The target is a DUF4242 domain-containing protein from the Terrabacteria group.

Target sequence: MPSYLVETFLARGAAGERQAREQRASSAAEALTRAGTRVRFGGSIHLPEDEICFFTFEAPSGREAALVAQRADLEPLRVVEAVSSIETTACLADRKEHPR

Starting nanobody, numbered sequentially along the chain: QVQLVESGGGLVQPGGSLRLSCAASGFPFRAYAMNWVRQPPGKGLEWVSGIDRRGLTKTYADSVEGRFTIIRDNDKKMVYLQMTSLKTEDTAVYYCAREGVSFDDDPITPLDVEGQGTQVTVSS

Structure prediction before any mutation:
């Protein structure tokens, strides 16, 4: 399933809001998955100087990623498909591995 | 609730000037790019101008470039359209619009037109 970055606004001084937003993102993804839309929340990255917070989702399309973000009240601004060379924290936890 | 309230329209002669205002509320205004669109009599909506969230990039339709200036004030949550050298072709209802969600596979970004608009009439 492709990965998407959902760009949102997060003020430099509002870093404390990020954890609550991640909780809403995770809950919205679970609710949509139960309703038949396969989506998974992967985590977020806050760029304080730019006042941007990206939320990562695995989803069938950018439109489903935007839907999750809208349901989570993240106020999405832009959605882009992303490719990463590193795994998200959720993926690492699921593997239960101890590599070097 | 998102609200956009336009004002400043009126009747003006060709060559005249007007300044339109848009008061925004109900959303984090400084996070959003803003635009002006217009609807000439008997026609569909036509994009006029846009400004990014920080006011650093301003864009204009060819038909208004050089005559109109878009301005924003993030502290007051206001967008303005300074219009000069008005022509009869500029007669329209003018709306401000917040940008909707953009996608990298679609060059067109939807615009959220929420207000009643403000009438500009350019007539001799």
């Amino acid at each position: 399933m492709p990965s998407y970055l959902v760009e949102t606004f997060l003020a430099r001084g509002a870093a404390g809001e990020r954890q609550a937003r991640e909780q809403r993102a995770s809950s919205a993804a679970e609710a949509l998955t139960r309703a038949g839309t396969r989506v998974r929340f992967g985590g977020s990255i806050h760029l304080p100087e730019d006042e941007i917070c990206f939320f990562t989702f695995e989803a069938p399309s950018g439109r489903e990623a935007a839907l999750v973000a809208q349901r989570a009240d993240l106020e999405p601004l832009r959605v882009v498909e992303a490719v990463s060379s590193i795994e998200t924290t959720a993926c690492l936890a699921d593997r239960k591995e101890h590599p070097r | 609730q998102v609200q956009l309230v336009e004002s400043g329209g009126g009747l003006v002669q060709p060559g005249g000037s007007l300044r339109l205002s848009c008061a925004a509320s109900g959303f984090p205004f400084r996070a959003y790019a803003m635009n002006w669109v217009r609807q000439p009599p008997g026609k569909g909506l036509e994009w006029v101008s846009g400004i990014d969230r920080r006011g650093l990039t301003k864009t204009y339709a060819d038909s208004v470039e050089g005559r109109f200036t878009i301005i924003r004030d993030n502290d007051k949550k206001m967008v303005y359209l300074q219009m000069t050298s008005l022509k009869t072709e500029d007669t329209a209802v003018y709306y401000c619009a917040r940008e909707g969600v953009s996608f990298d596979d679609d060059p067109i970004t939807p615009l959220d037109v929420e207000g009643q608009g403000t009438q500009v009439t350019v007539s001799s």

Everything said here about structures and binding comes from computed predictions rather than measurements.

## Step 1: Arg53

Q: The nanobody's Arg53 hydrogen bonds to the backbone of target Asp50. What happens with leucine in place of Arg53?

A: The variant is predicted to bind much more weakly, and no reliable complex emerges. Leucine's side chain has no charge and cannot hydrogen bond, which probably suits this acidic loop poorly. The starting sequence remains the working design.

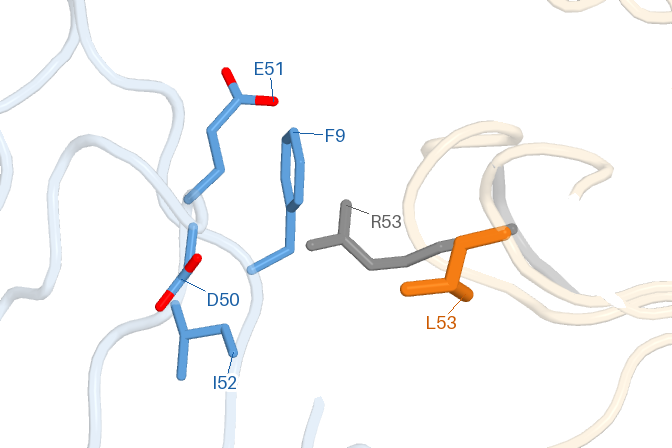
Leucine (orange) in place of Arg53 (gray), overlaid on the earlier pose near target Phe9, Asp50 and Glu51 (blue). Here and below, any dashes link polar atoms that lie close in one sampled model; a bond that most other predictions lack is treated as absent in the text.

## Step 2: Val101

Q: Val101 rests against target Pro76. How does arginine in place of Val101 fare?

A: Predicted binding is far weaker, so valine stays. The nanobody cannot be placed with confidence, perhaps because a long, charged side chain is a poor partner for a nonpolar proline ring.

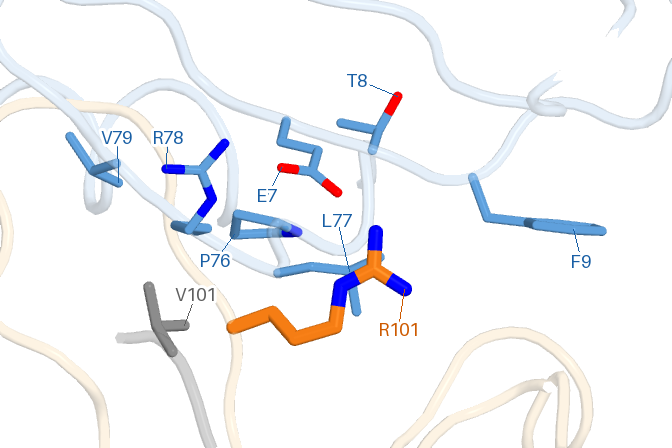
Arginine in place of Val101, overlaid on the earlier pose beside target Pro76, Leu77 and Arg78.

## Step 3: Asp104

Q: Asp104 pairs backbone to backbone with target Val79, touches Val80 and hydrogen bonds to the backbone of Glu81. What does alanine in place of Asp104 do?

A: This version is predicted to bind more weakly and is set aside. Alanine keeps the first two contacts but loses the bond to Glu81, the likely cost of removing the carboxylate. Elsewhere, nanobody Pro28 shifts from target Glu75 to Phe9.

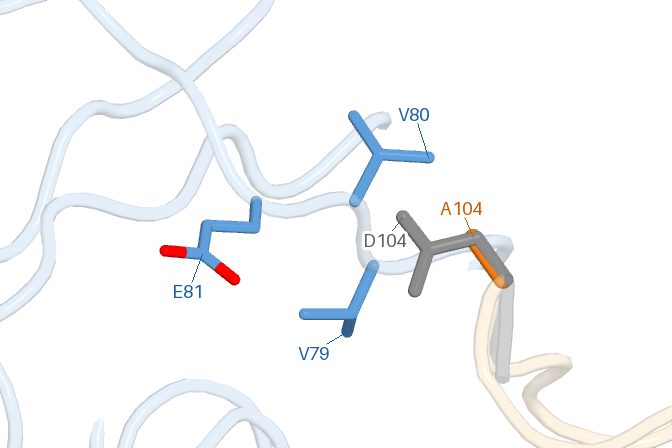
Alanine in place of Asp104, with target Val79, Val80 and Glu81.

## Step 4: Ala31

Q: Ala31 lies against target Phe9. What follows from glycine in place of Ala31?

A: The nanobody is predicted to bind more tightly, and Gly31 joins the working design. Glycine only grazes target Phe9 and Leu77, but nanobody Pro28 now reaches Phe9. Losing a methyl group, or gaining backbone freedom, may let the loop settle better around that ring.

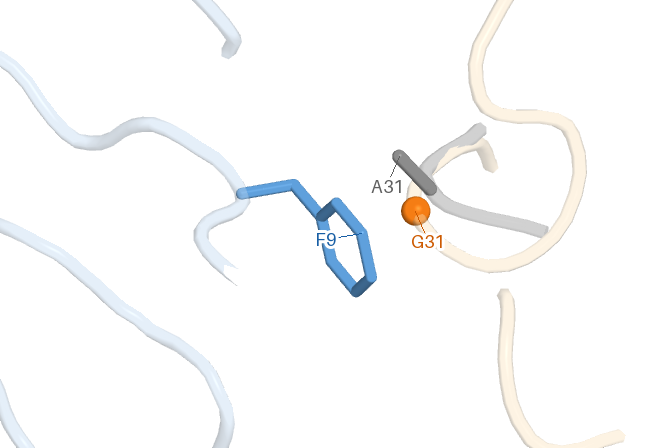
Glycine in place of Ala31, next to target Phe9.

## Step 5: Gly31 and Phe103

Q: Gly31 brushes target Phe9 and Leu77, while the nanobody's Phe103 nestles against target Gly62, Arg63, Ala66 and Val79. What about leucine in place of both Gly31 and Phe103?

A: The pair is predicted to bind much more weakly, with no dependable bound structure, and is dropped. Leucine may crowd position 31 or fit poorly where the flat ring sat, but the two effects cannot be separated.

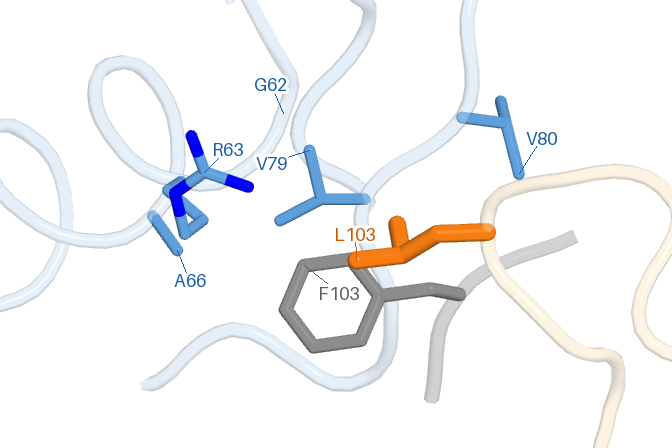
Leucine in place of Phe103, among target Gly62, Arg63, Ala66 and Val79.

## Step 6: Val101 again

Q: Val101 still contacts only target Pro76. What changes with leucine in place of Val101?

A: Tighter binding is predicted, and Leu101 is carried forward. It touches target Pro76, Leu77 and Arg78, although nanobody Pro28 loses contact with target Glu75. One extra carbon probably lets the side chain cover more surface while staying nonpolar.

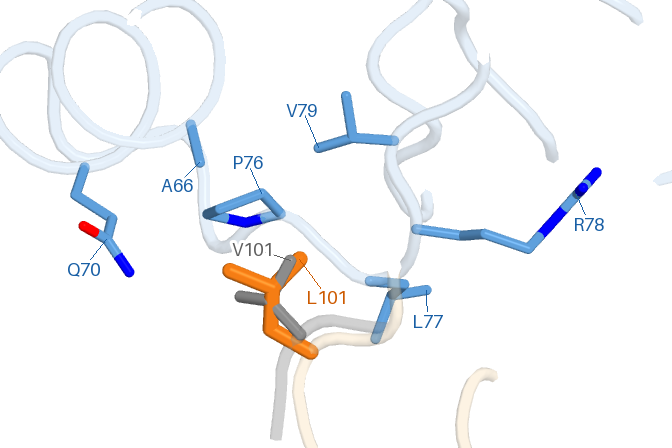
Leucine in place of Val101, alongside target Pro76, Leu77 and Arg78.

## Step 7: Pro28 and Arg30

Q: Pro28 and Arg30 both touch target Phe9, and Arg30 forms a salt bridge with target Glu51. What comes of threonine in place of Pro28 with isoleucine in place of Arg30?

A: The result is predicted to bind more tightly, so both mutations enter the working design. Each new residue contacts Phe9, and Thr28 hydrogen bonds to target Glu75 through both backbone and side chain.

Other nanobody residues adjust too. Tyr32 gains a hydrogen bond to Glu75, Arg53 meets Phe9 and forms a salt bridge with Glu51, and Arg54 loses one with target Asp50. Threonine offers a backbone NH and a hydroxyl that proline lacks, which plausibly helps, but neither mutation can be credited alone.

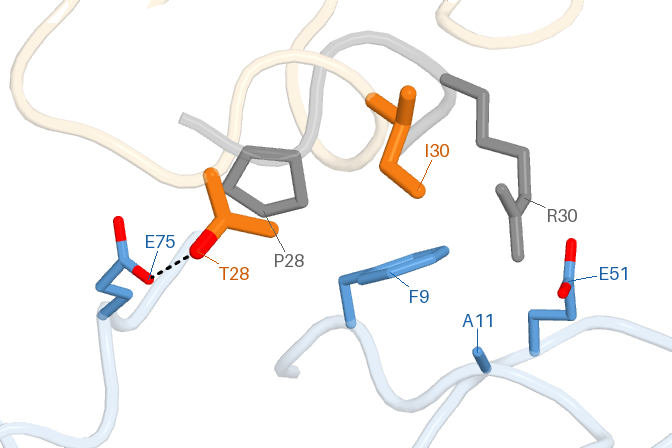
Threonine in place of Pro28 and isoleucine in place of Arg30, with target Phe9, Glu51 and Glu75.

## Step 8: Ile30 and Ser102

Q: Ile30 leans on target Phe9, and the nanobody's Ser102 makes backbone hydrogen bonds with target Leu77 and Val79. How do lysine in place of Ile30 and phenylalanine in place of Ser102 fare together?

A: Predicted binding weakens, and neither is kept. Those contacts survive, Phe102 reaches target Arg78, and nanobody Asp106 gains a salt bridge with target Arg63. However, nanobody Asp104 loses its bond to target Glu81, which may outweigh the additions. Either mutation could be responsible.

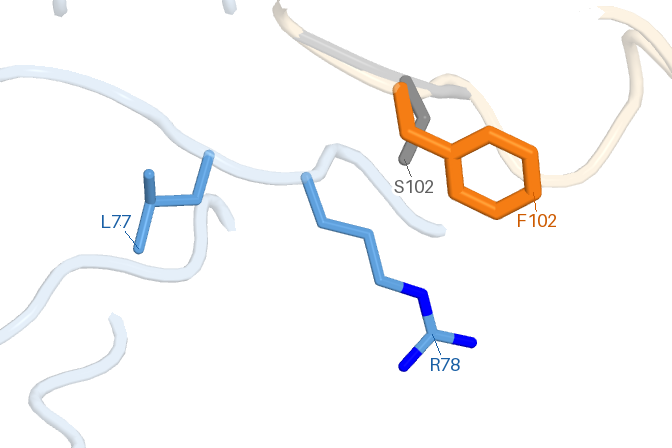
Phenylalanine in place of Ser102, beside target Leu77 and Arg78.

## Step 9: Leu101 and Ser102

Q: Leu101 covers target Pro76, Leu77 and Arg78, while its neighbor Ser102 pairs with the target backbone. What happens with tyrosine in place of Leu101 and threonine in place of Ser102?

A: This variant is predicted to bind far more weakly, leaving the working design unchanged. There is no trustworthy complex to inspect. Tyrosine may be too bulky, or threonine's branch may disturb the backbone pairing.

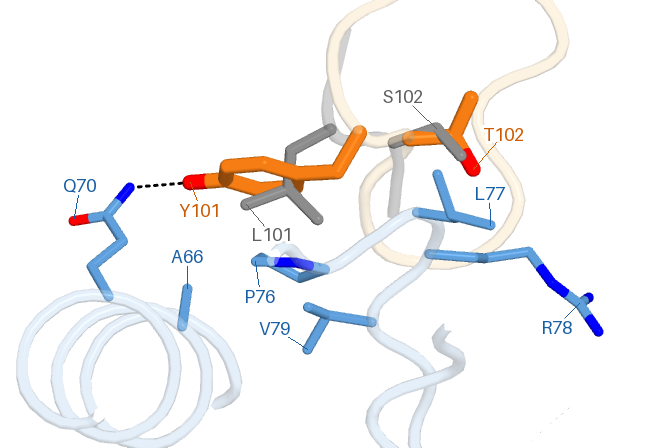
Tyrosine in place of Leu101 and threonine in place of Ser102, near target Pro76 through Val79.

## Step 10: Leu101

Q: Leu101 spans target Pro76, Leu77 and Arg78. What does tryptophan in place of Leu101 bring?

A: Much weaker binding is predicted, with no convincing placement on the target, so leucine stays. Tryptophan is also hydrophobic, which suggests that its large, rigid rings exceed the room available.

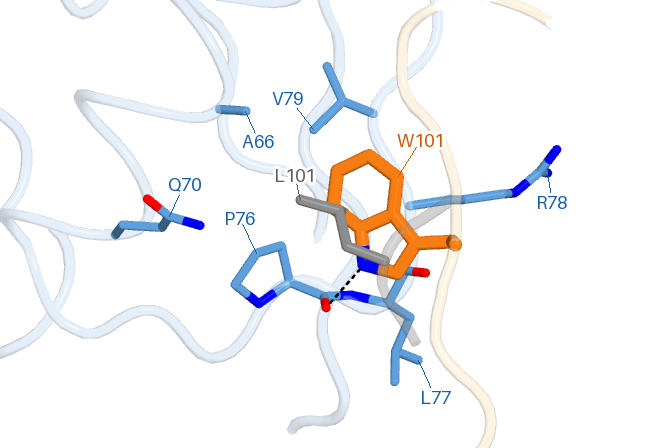
Tryptophan in place of Leu101, with target Ala66, Gln70 and Pro76 through Val79.

## Step 11: Gly31 and Arg53

Q: Gly31 skims target Phe9 and Leu77. Nanobody Arg53 now engages target Phe9, the Asp50 backbone and the charge of Glu51. What about arginine in place of Gly31 with glycine in place of Arg53?

A: The combination is predicted to bind much more weakly and is discarded. Its bound position is uncertain. Removing a well-connected arginine is a plausible cause, in line with step 1, though crowding at position 31 could contribute.

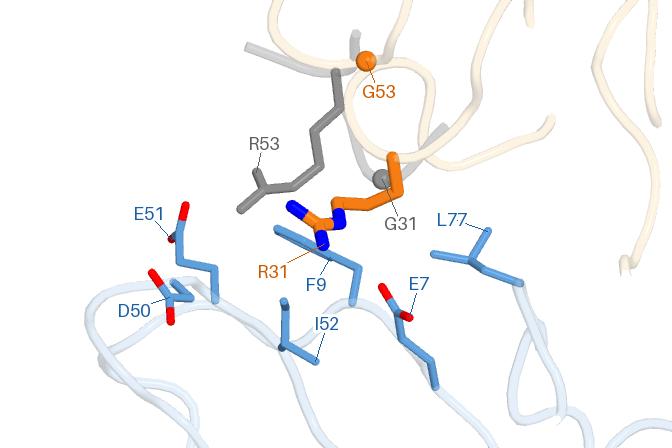
Arginine in place of Gly31 and glycine in place of Arg53, near target Phe9, Asp50, Glu51 and Leu77.

## Step 12: Phe103

Q: Phe103 sits between a target helix (Gly62, Arg63, Ala66) and strand (Val79). What is the effect of tryptophan in place of Phe103?

A: The nanobody is predicted to bind more weakly, so phenylalanine remains. Tryptophan touches the same residues, and nanobody Ser102 even adds a hydrogen bond to the backbone of target Leu77. The contacts do not explain the decline.

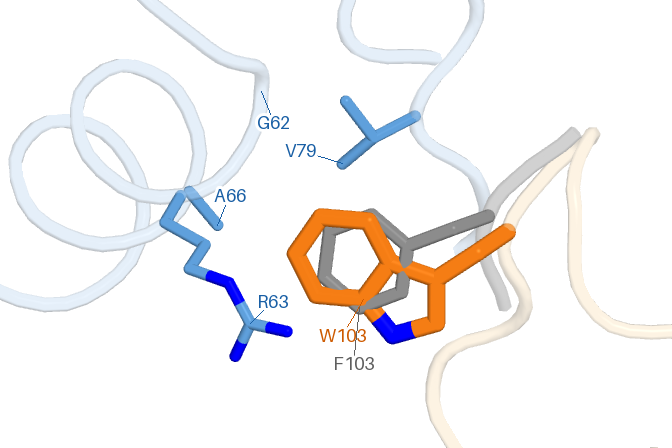
Tryptophan in place of Phe103, among target Gly62, Arg63, Ala66 and Val79.

## Step 13: Arg54 and Ser102

Q: Arg54 hydrogen bonds to the backbone of target Glu49 and forms a salt bridge with Glu51. Nanobody Ser102 pairs with target Leu77 and Val79. What results from histidine in place of Arg54 and tryptophan in place of Ser102?

A: Binding is predicted to be far weaker, and both are dropped. Trp102 keeps the backbone pairing and adds contact with target Arg78, but His54 scarcely reaches Glu51, and nanobody Arg53 loses its salt bridge there too. Lost charge pairing is a likely factor, though neither mutation is tested alone.

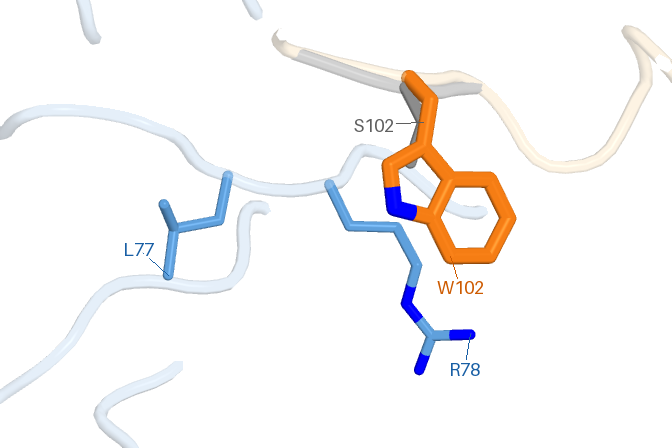
Tryptophan in place of Ser102, beside target Leu77 and Arg78.

## Step 14: Asp104 again

Q: Asp104 runs along target Val79 and Val80 and bonds to the Glu81 backbone. How does isoleucine in place of Asp104 compare?

A: It is predicted to bind much more weakly, so aspartate is retained. Like alanine, isoleucine preserves the Val79 and Val80 contacts but loses the Glu81 bond. Both results suggest that this stretch of target backbone needs a polar partner.

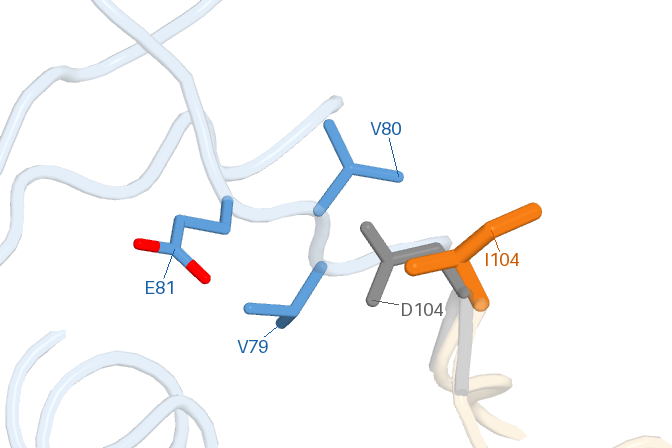
Isoleucine in place of Asp104, with target Val79, Val80 and Glu81.

## Step 15: Phe27 and Leu101

Q: The nanobody's Phe27 makes glancing contact with target Glu75, and its Leu101 lies on target Pro76 through Arg78. What follows from asparagine in place of Phe27 with tryptophan in place of Leu101?

A: Predicted binding drops sharply, no reliable complex forms, and the pair is set aside. The tryptophan alone produces a large loss in step 10, so little can be inferred about the asparagine.

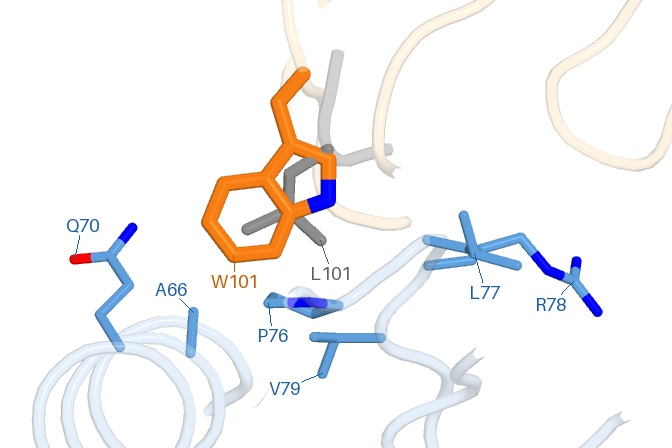
Tryptophan in place of Leu101, near target Gln70, Pro76, Leu77 and Arg78.

## Step 16: Tyr32

Q: Tyr32 hydrogen bonds to target Glu75 and rests on Leu77. What happens with histidine in place of Tyr32?

A: The variant is predicted to bind about as tightly, and the working design keeps tyrosine. Histidine holds the Leu77 contact without the hydrogen bond. That bond may be dispensable because nanobody Thr28 also engages Glu75.

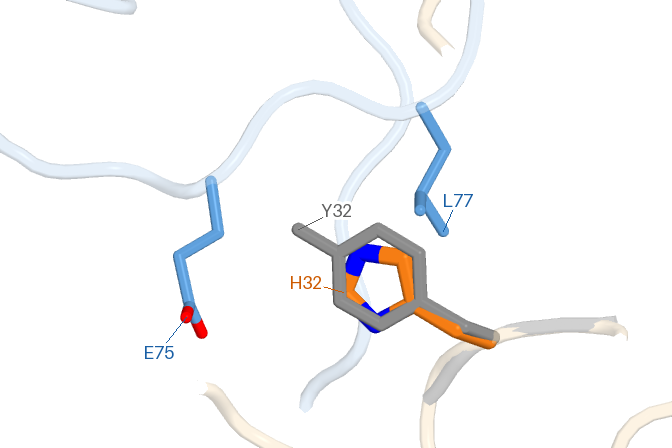
Histidine in place of Tyr32, with target Glu75 and Leu77.

## Step 17: Ile30

Q: Ile30 lies against target Phe9. What does methionine in place of Ile30 do?

A: Predicted binding is essentially unchanged, and isoleucine stays. Methionine touches the same ring, suggesting that this spot accepts nonpolar side chains of different shapes.

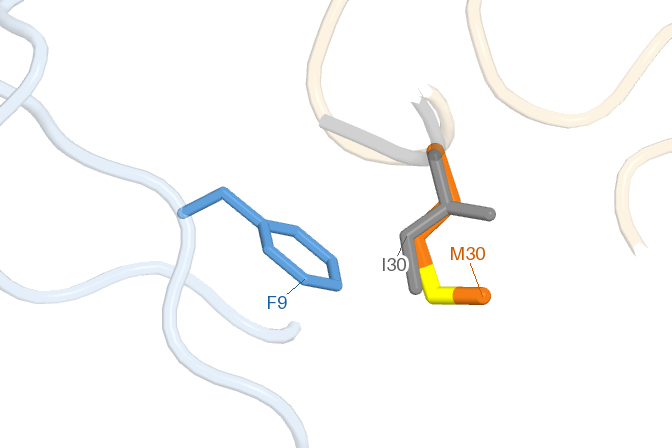
Methionine in place of Ile30, next to target Phe9.

## Step 18: Leu101 again

Q: Leu101 contacts target Pro76, Leu77 and Arg78. How does arginine in place of Leu101 fare?

A: The nanobody is predicted to bind far more weakly, with no credible bound arrangement, so leucine is kept. As in step 2, a positive charge is probably unwelcome at a nonpolar contact beside the target's own Arg78.

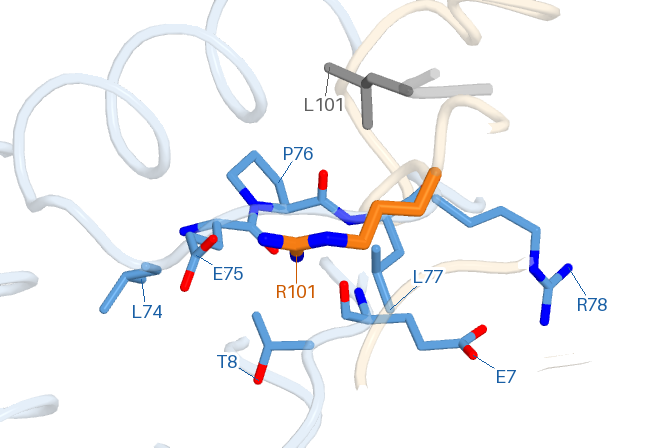
Arginine in place of Leu101, overlaid on the earlier pose near target Glu75 through Arg78.

## The resulting design

The best design is the one from step 7, with threonine in place of Pro28, isoleucine in place of Arg30, glycine in place of Ala31 and leucine in place of Val101. It is predicted to bind much more tightly than the start, and its interface is modelled with confidence.

Final sequence: QVQLVESGGGLVQPGGSLRLSCAASGFTFIGYAMNWVRQPPGKGLEWVSGIDRRGLTKTYADSVEGRFTIIRDNDKKMVYLQMTSLKTEDTAVYYCAREGLSFDDDPITPLDVEGQGTQVTVSS

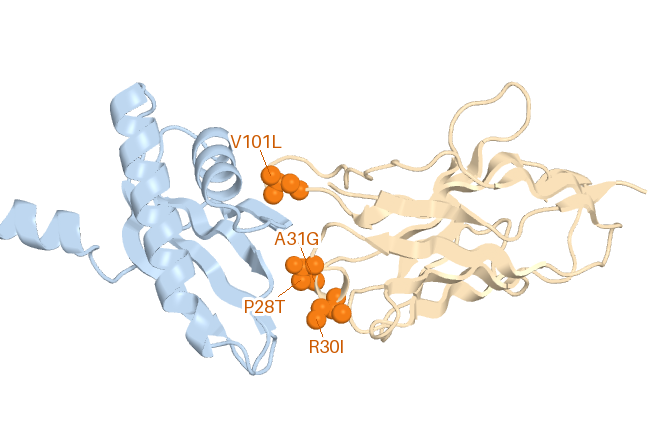
The whole final complex, with the target in pale blue, the nanobody in pale orange and the side chains that differ from the start as orange spheres.

## What this target wants

The predictions favor a binder loop that pairs with the target strand from Leu77 to Glu81, using backbone hydrogen bonds from positions 102 and 104. Position 101 does best with a medium-sized nonpolar side chain: leucine reaches further than valine, while tryptophan and arginine are strongly disfavored. Phenylalanine suits position 103 better than tryptophan, and position 104 favors aspartate, with its bond to the Glu81 backbone, over nonpolar replacements. Serine is the safest choice at 102, though its alternatives appear only in paired mutations.

At the target's acidic loop and neighboring Glu51, the predictions favor arginines at binder positions 53 and 54. Around target Phe9 and Glu75, they favor glycine at 31 and the combination of a hydrogen-bonding threonine at 28 with isoleucine or methionine at 30. Either tyrosine or histidine serves at 32, against target Leu77.

For tighter predicted binding, avoid positive charge or large rings at 101, nonpolar side chains at 104, and removal of the arginines facing the acidic loop. Added bulk can make new contacts and still leave a design predicted to bind more weakly.